The target is a DUF2018 domain-containing protein from unclassified Sulfurimonas.

Target sequence: MYGIFEDEDDIFMGSPKSKFLEIVYNANRNIAEAELLQMVERIAALELLLEERGVDADELERLLKTLVFEKAAEIDVATKNIYMDTVGKILSQSE

Starting binder sequence: DEERFKLKMEALDWLEELFEEQAEAEEEAGIKSKSYVNYYNKLIKYLNKMIAKYPEGSEERKQLEAKKKELEEQYAEIQKRRKESQ

In silico complex, binder last:
């Protein structure tokens, strides 16, 4: 069963997600790694800011779960905008 | 290096397409945020950084400047379209 389904590659090869991953994979390794680590640091900073405003980790998890269902379209747009920004950033740093 | 520049240009073509698609998706969903303005400004900043890495008069720089002009024109058309929809 788990060896039979390679369907995700064909479906996502033309998708923004597939193209984003292709570009990141072919980018200069040091630049791509730095951007990934920057994303990790940004998430940590956002969680600290939320905690300072009274939203602890358990509350945040509940809010995110609800948001995914209630604002799926807005999240999809925001996700693809971040793909675009990340790629632009990587390209602007490439030699 | 010619091959790496070609890959950069292909990725920029994808960025242009995605920028237009995202602006359209926001319009269709009724999203009134300024996100497309913000991302346009970021993309221009990134393009300027790329342009600055190539000598004036080089073929690479000319191609990047043409891409920047294309993005500027797309942005202007989006702004016009949204203003006319008000």
């Amino acid at each position: 069963m788990y060896g039979i389904f390679e369907d995700e590659d064909d479906i996502f090869m033309g998708s923004p997600k597939s193209k984003f991953l292709e570009i990141v994979y072919n980018a200069n390794r040091n630049i791509a790694e730095a951007e990934l680590l920057q994303m990790v640091e940004r998430i940590a900073a956002l969680e600290l800011l939320l905690e300072e405003r009274g939203v602890d980790a358990d509350e945040l998890e509940r809010l995110l779960k609800t948001l995914v269902f209630e604002k799926a379209a807005e999240i999809d747009v925001a996700t693809k905008n971040i793909y675009m920004d990340t790629v632009g950033k990587i390209l602007s740093q490439s030699e | 290096d010619e091959e790496r520049f070609k890959l950069k240009m292909e990725a920029l073509d994808w960025l242009e397409e995605l920028f237009e698609e995202q602006a359209e998706a926001e319009e269709e969903a009724g999203i009134k945020s300024k996100s497309y303005v913000n991302y346009y400004n970021k993309l221009i900043k990134y393009l300027n950084k790329m342009i600055a890495k190539y000598p004036e008069g080089s073929e690479e720089r000319k191609q990047l400047e043409a891409k920047k002009k294309e993005l500027e024109e797309q942005y202007a058309e989006i702004q016009k379209r949204r203003k006319e929809s008000q």

All structures and binding effects here are computed estimates that only experiments could confirm.

## Step 1: A11L, L12F

On binder helix 1, A11 rests against target I23 and L91, and L12 against target L91. How would you classify the predicted effect of A11L with L12F on affinity: enhancing, neutral or detrimental?

Prediction: Detrimental. L11 keeps the same partners, but F12 only grazes L91. The patch may lack room for both larger side chains. The starting design remains the running best.

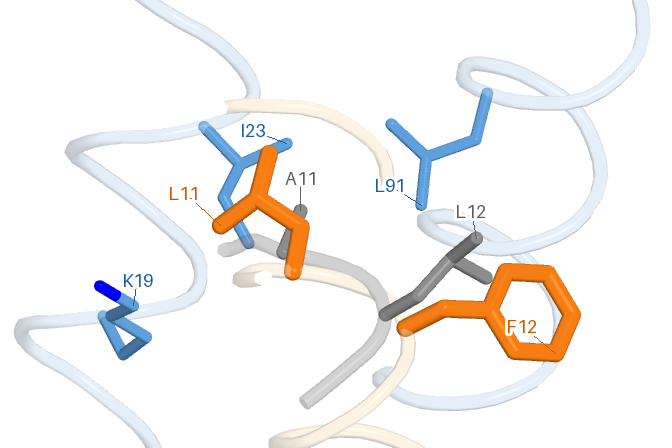
A11L and L12F near target K19, I23 and L91, with old side chains gray, new ones orange and target residues blue. In every panel, a dashed line is a polar contact in that particular model; the text counts only contacts that most of the models share.

## Step 2: L18I, L43P, Y46F

Binder L18 touches target P16, K80 and M84. On helix 2, L43 meets target M84, while Y46 hydrogen-bonds to target D85 and lies along G88, K89 and S92. Could L18I, L43P and Y46F tighten the predicted hold?

Prediction: No, a far looser hold, and no reliable bound arrangement emerges. Proline plausibly disrupts helix 2, though the other replacements may contribute. None is kept.

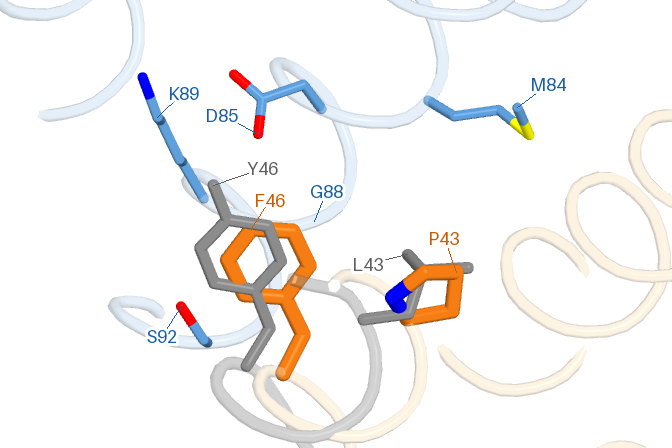
Y46F and L43P near target M84, D85, G88, K89 and S92.

## Step 3: R4Q, Y39L

Binder R4, on helix 1, grazes target N26, and Y39, on helix 2, sits against target N81, M84 and D85. Weaker or stronger in the model: the binder with R4Q and Y39L?

Prediction: Stronger. Q4 has no stable partner, and L39 keeps the tyrosine's neighbors. Binder Q22 gains target M84 but loses its hydrogen bond to the V77 backbone. Leucine may fit more comfortably beside the nonpolar M84, although the replacements cannot be credited separately. Both enter the running best.

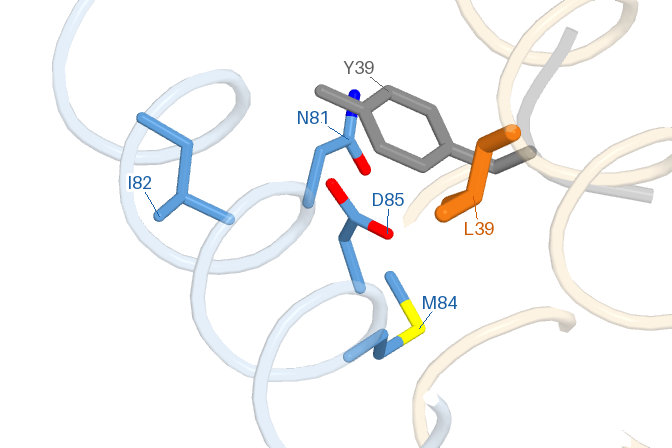
Y39L near target N81, I82, M84 and D85.

## Step 4: K8N, Y46Q

In the running best, binder K8 on helix 1 only brushes target L91, S94 and E95, while Y46 hydrogen-bonds to target D85. Are K8N and Y46Q expected to be enhancing, neutral or detrimental?

Prediction: Strongly detrimental, so both are dropped. N8 touches L91, and Q46 bonds to D85's side chain and backbone while still meeting target G88, K89 and S92. The contacts do not explain the loss, though glutamine may poorly replace a broad, rigid ring.

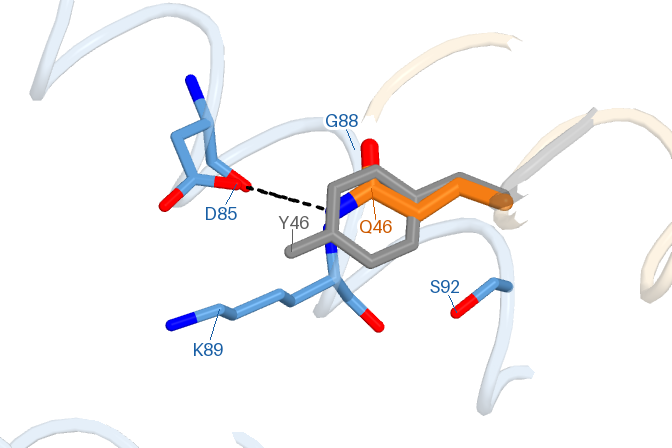
Y46Q near target D85, G88, K89 and S92.

## Step 5: L12M, L18W, K49E

Binder L12 contacts target L91, L18 contacts target P16, K80 and M84, and K49 on helix 2 contacts target S92. Could L12M, L18W and K49E give a tighter modelled grip?

Prediction: No, a looser grip. W18 hydrogen-bonds to target N81 and E49 to S92, but W18 leaves P16 and M12 leaves L91. Binder Q22 and E26 also lose packing, perhaps displaced by the bulky tryptophan. The running best stands.

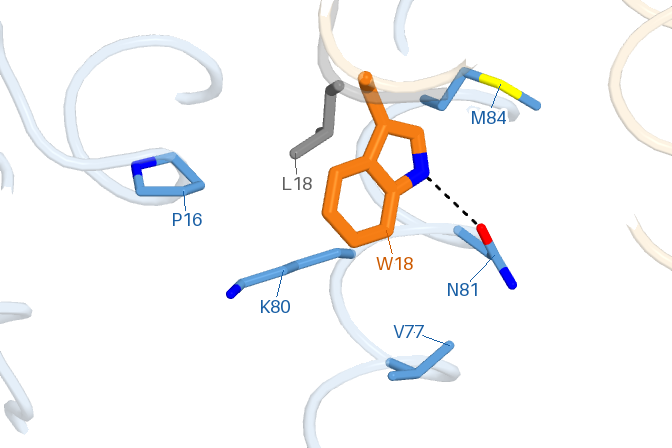
L18W near target P16, V77, K80, N81 and M84.

## Step 6: K8R, L15N, E72Q

Binder K8 skims the target's C-terminal end, L15 on helix 1 meets target M84 and V87, and E72 on helix 3 has no lasting target contact. Is binding predicted to be weaker or stronger with K8R, L15N and E72Q?

Prediction: Stronger. R8 lies against target L91 and hydrogen-bonds to the backbones of L91 and S94. N15 keeps M84 but loses V87, and Q72 stays off the interface. Binder E10 gains a salt bridge to target K19, albeit near the like-charged E22. Arginine's branched tip suits exposed backbone carbonyls, a plausible but unisolated cause. All three replacements are carried forward.

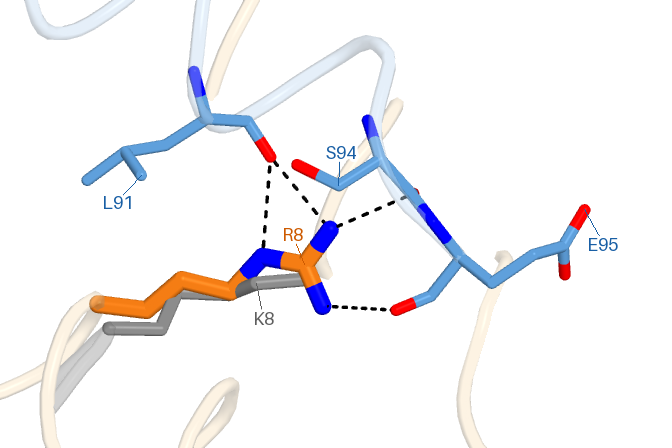
K8R near target L91, S94 and E95.

## Step 7: W14F, K49E

Binder W14, on helix 1, nestles among target P16, K19, F20, I23, Y83, M84 and V87, and K49 touches target S92. Is the computed effect of W14F with K49E enhancing, neutral or detrimental?

Prediction: Detrimental, and neither is kept. The smaller F14 loses only M84, and E49 hydrogen-bonds to S92. Binder E17 replaces E10 in the salt bridge to target K19. K49E also appears in step 5, so the charge reversal may be the liability.

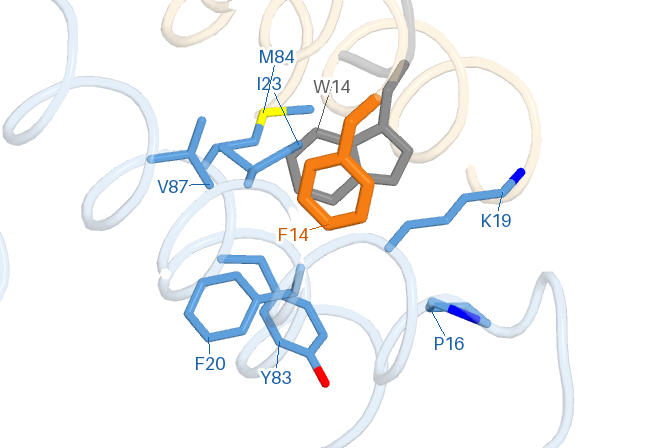
W14F near target P16, K19, F20, I23, Y83, M84 and V87.

## Step 8: E27I, Y46F, L71I

Binder E27 (helix 1) and L71 (helix 3) have no steady target partners, while Y46 bonds to target D85. Could E27I, Y46F and L71I make the predicted hold tighter?

Prediction: No, much looser. Both isoleucines stay clear of the target. F46 still packs against D85, but lacks the hydroxyl needed to bond to it and loses target S92. That missing anchor is a likely contributor, although the isoleucines could disturb the binder's fold. All are discarded.

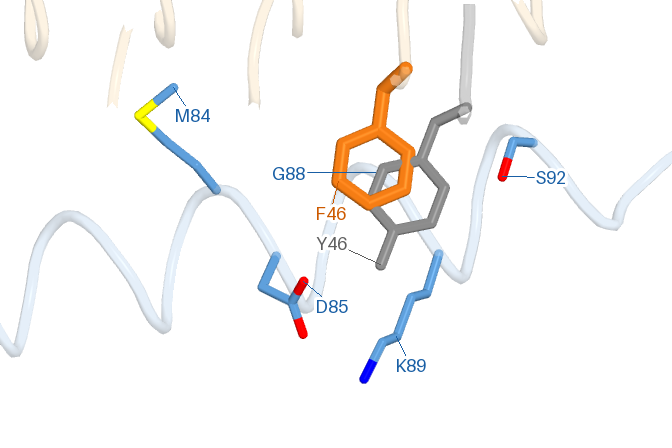
Y46F near target M84, D85, G88, K89 and S92.

## Step 9: A11G, W14F, K69A

Binder A11 touches target I23, W14 occupies the largely nonpolar pocket beside it, and K69 on helix 3 is off the interface. Weaker or stronger, as modelled: the binder with A11G, W14F and K69A?

Prediction: Much weaker, with no dependable placement on the target. Glycine removes a packing methyl group and tends to destabilize helices, which may undermine this stretch. The running best is unchanged.

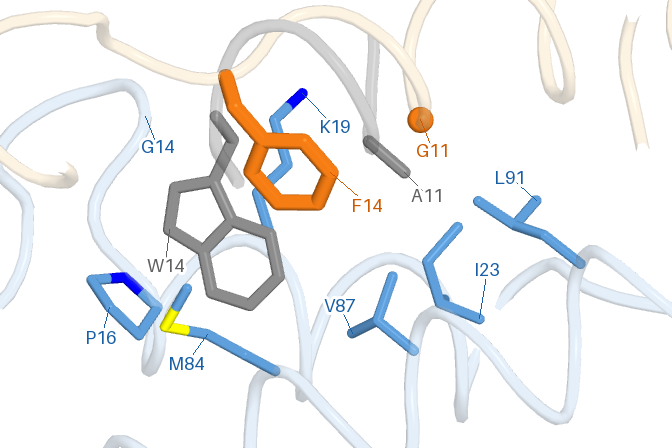
W14F and A11G near target G14, P16, K19, I23, M84, V87 and L91.

## Step 10: E10D, N15V, L39V

Binder E10, on helix 1, pairs with target K19, N15 touches target M84, and L39 meets target N81, M84 and D85. Should E10D, N15V and L39V be classed as enhancing, neutral or detrimental for predicted affinity?

Prediction: Detrimental. V15 adds target V87, but D10 loses the salt bridge, V39 loses D85, and binder L7 leaves target I23, N26 and A27. Shorter side chains at 10 and 39 may lack the reach. The set is dropped.

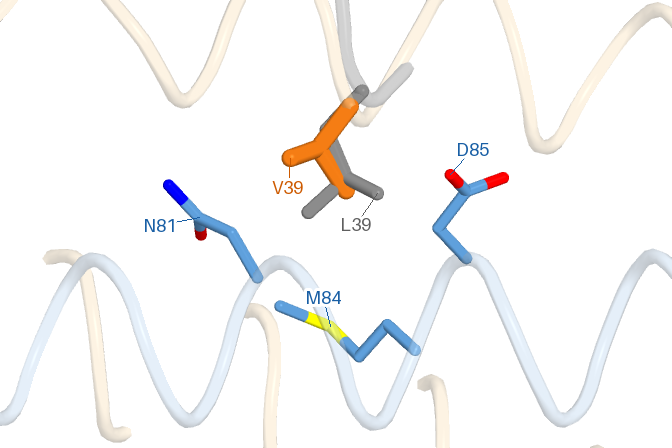
L39V near target N81, M84 and D85.

## Step 11: W14F, Y46F

Binder W14 sits between target I23 and M84, and Y46 bonds to target D85. Might W14F with Y46F tighten the computed hold?

Prediction: No, it loosens greatly. F14 loses M84, while F46 keeps its packing partners but not the hydrogen bond. Binder E26 and loop residue I31 lose target V77 and E74, respectively. The missing hydroxyl is again a suspect, and neither replacement stays.

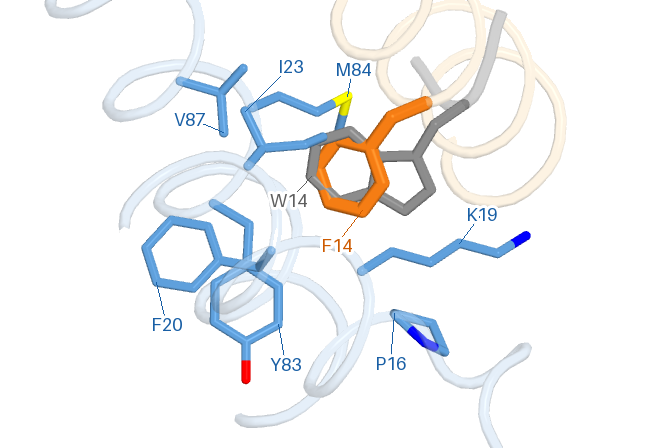
W14F near target P16, K19, F20, I23, Y83, M84 and V87.

## Step 12: R8K, A11N, E26D

Along binder helix 1, R8 bonds to the backbones of target L91 and S94, A11 meets target I23, and E26 meets target V77. Weaker or stronger by prediction: R8K with A11N and E26D?

Prediction: Far weaker, and the complex has no trustworthy arrangement. Lysine at 8 is tolerated in the starting design, so suspicion leans toward the polar asparagine facing I23 or the shortened acid at 26. None is adopted.

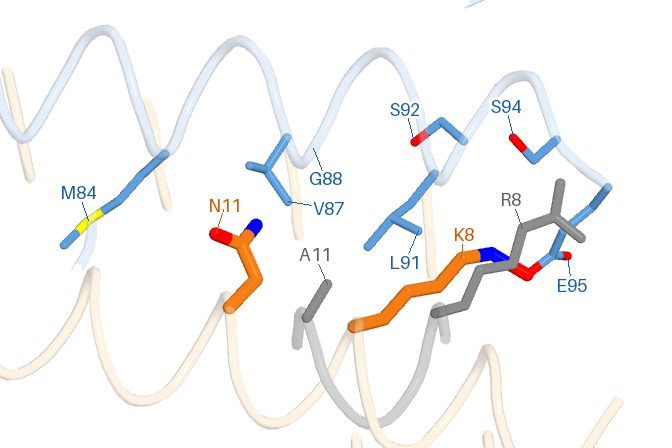
R8K and A11N near target M84, V87, G88, L91, S92, S94 and E95.

## Step 13: W14F, E73A

Binder W14 lies in the pocket around target F20 and V87, while E73 on helix 3 makes no consistent contact. Are W14F and E73A predicted to be enhancing, neutral or detrimental?

Prediction: Neutral, so the running best stays. F14 again loses only target M84, and A73 remains off the interface. Binder E10 loses its salt bridge, while N15 gains a hydrogen bond to the M84 backbone. Unless E73A compensates, phenylalanine seems adequate here, pointing to its companion replacements in steps 7, 9 and 11.

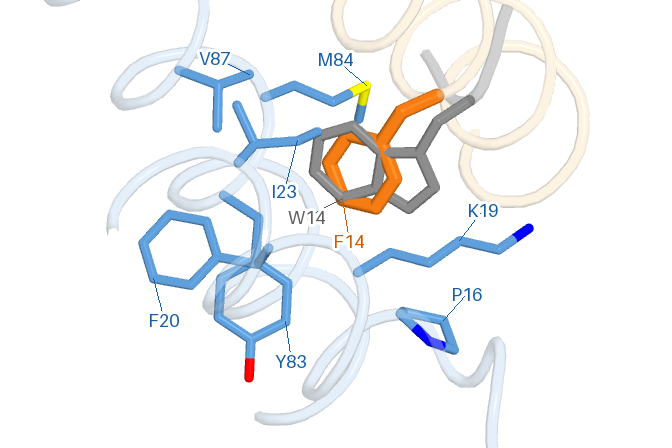
W14F near target P16, K19, F20, I23, Y83, M84 and V87.

## Step 14: N38V, Y46F

On binder helix 2, N38 has no firm partner, and Y46 bonds to target D85 while lining G88, K89 and S92. Could N38V and Y46F produce a tighter predicted hold?

Prediction: No, a looser one. V38 just reaches target N81, and F46 now touches only target G88 and L91. Binder E21 and Q22 form new polar links to target K80, apparently too little to offset losing the D85 anchor. Both replacements are set aside.

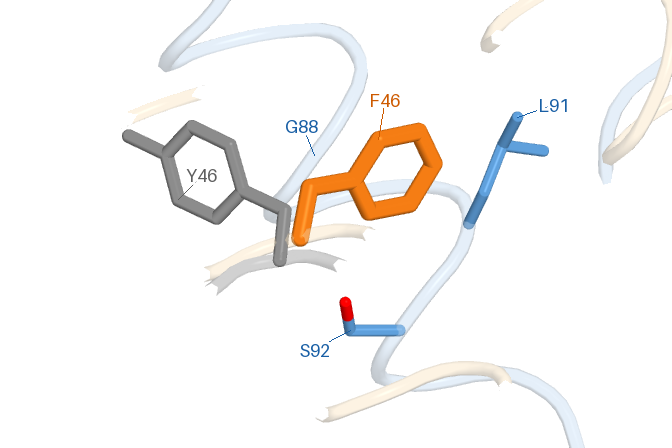
Y46F near target G88, L91 and S92, with the old binder overlaid on the new pose.

## Step 15: L7Q, L18D

On binder helix 1, L7 covers target I23, N26, A27 and L91, and L18 covers target P16, K80 and M84. Is modelled binding weaker or stronger with L7Q and L18D?

Prediction: Much weaker. Q7 loses stable contact, and D18 only skims target G14, S15 and P16. The binder shifts, and its R8 loses the backbone bonds. Polar and charged groups probably suit these largely nonpolar patches poorly. Both leucines stay.

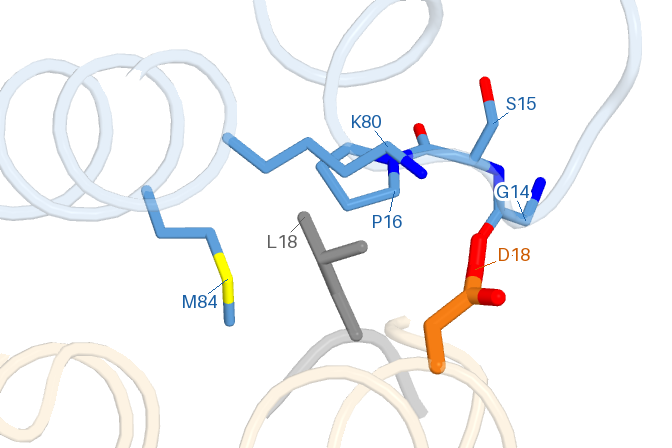
L18D near target G14, S15, P16, K80 and M84.

## Step 16: L18N, A25V, E26R

Binder L18 spans target P16, K80 and M84. Farther along helix 1, A25 grazes target V77 and E26 rests on it. What is the expected effect of L18N, A25V and E26R: enhancing, neutral or detrimental?

Prediction: Strongly detrimental. V25 and R26 both meet V77, but N18 keeps only M84, and binder L7 and R8 lose some contacts. Asparagine probably cannot stand in for leucine's nonpolar surface. Nothing is carried forward.

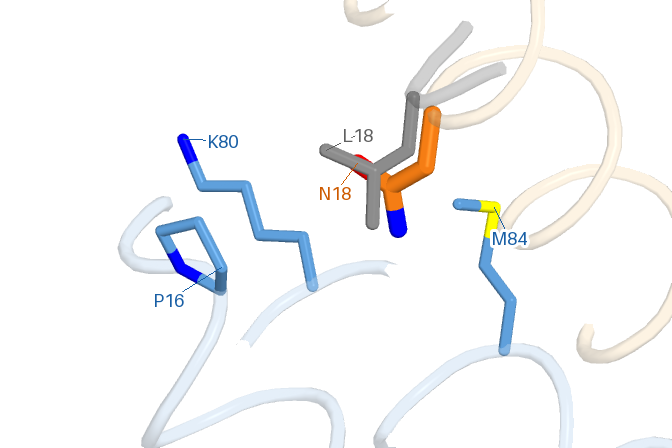
L18N near target P16, K80 and M84.

## Step 17: L39S, Y46A

Binder L39 and Y46 together line the target helix from N81 to S92, both touching D85. Could L39S and Y46A tighten the modelled hold?

Prediction: No, it is far looser. S39 hydrogen-bonds to target N81 and touches M84, while A46 reaches only target G88. Neither contacts D85, and such small side chains likely leave gaps along helix 2. The running best remains.

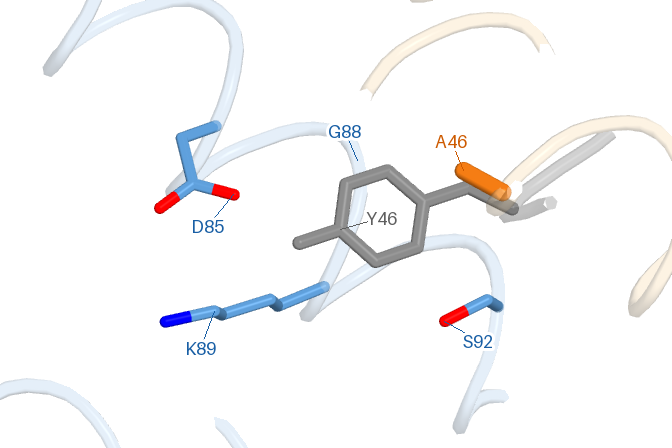
Y46A near target D85, G88, K89 and S92.

## Step 18: L18N, L43M, K53N

Binder L18 and L43 both contact target M84, with L18 also meeting P16 and K80. Binder K53, on helix 2, bonds to the target S94 backbone and touches E95. Weaker or stronger in the computation: L18N with L43M and K53N?

Prediction: Far weaker, and all are dropped. M43 keeps M84, and N53 bonds to S94 but loses E95. N18 again retains only M84, and its recurrence from step 16 makes it a leading suspect.

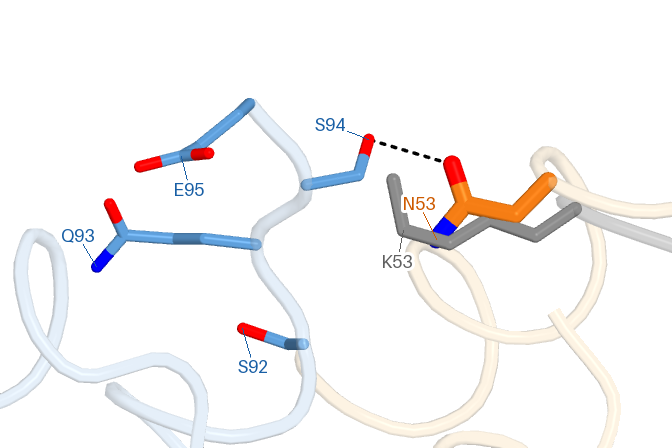
K53N near target S92, Q93, S94 and E95.

## What does this target want from a binder?

The overall best is the design from step 6, carrying R4Q, K8R, L15N, Y39L and E72Q. It has a confidently modelled interface and is predicted to bind far better than the starting design.

Final binder sequence: DEEQFKLRMEALDWNEELFEEQAEAEEEAGIKSKSYVNLYNKLIKYLNKMIAKYPEGSEERKQLEAKKKELQEQYAEIQKRRKESQ

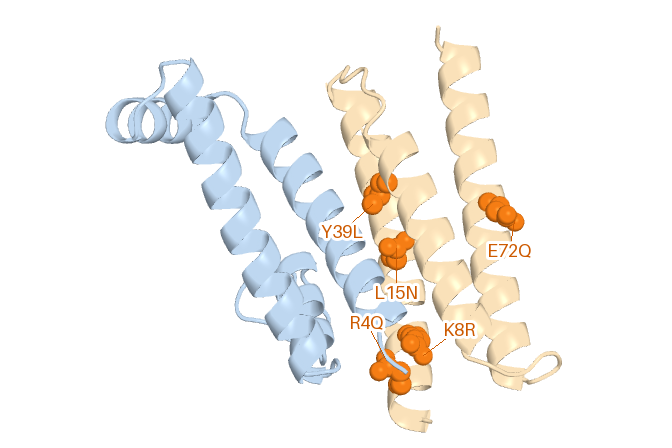
The final complex, with the target pale blue, the binder pale orange and side chains that differ from the start shown as orange spheres.

Because replacements come in groups, preferences at single positions are inferences. On binder helix 1, the predictions favor a nonpolar face: leucine at 7 and a small alanine at 11 against target I23, an aromatic ring at 14 in the pocket around target F20 and V87, and leucine at 18 across target P16, K80 and M84. Tryptophan or phenylalanine appears workable at 14.

On helix 2, they favor leucine at 39 and 43 beside target M84, and tyrosine at 46, combining a broad ring with a hydrogen bond to target D85. Long charged side chains suit the edges: binder R8 and K53 reach the target's C-terminal backbone, and binder K42 pairs with D85.

The predictions argue against sets that put polar residues or extra bulk at 11 or 18, glycine or proline within the binding helices, glutamate at 49, or phenylalanine, glutamine or alanine at 46. New hydrogen bonds alone are no assurance of better predicted binding when packing is lost.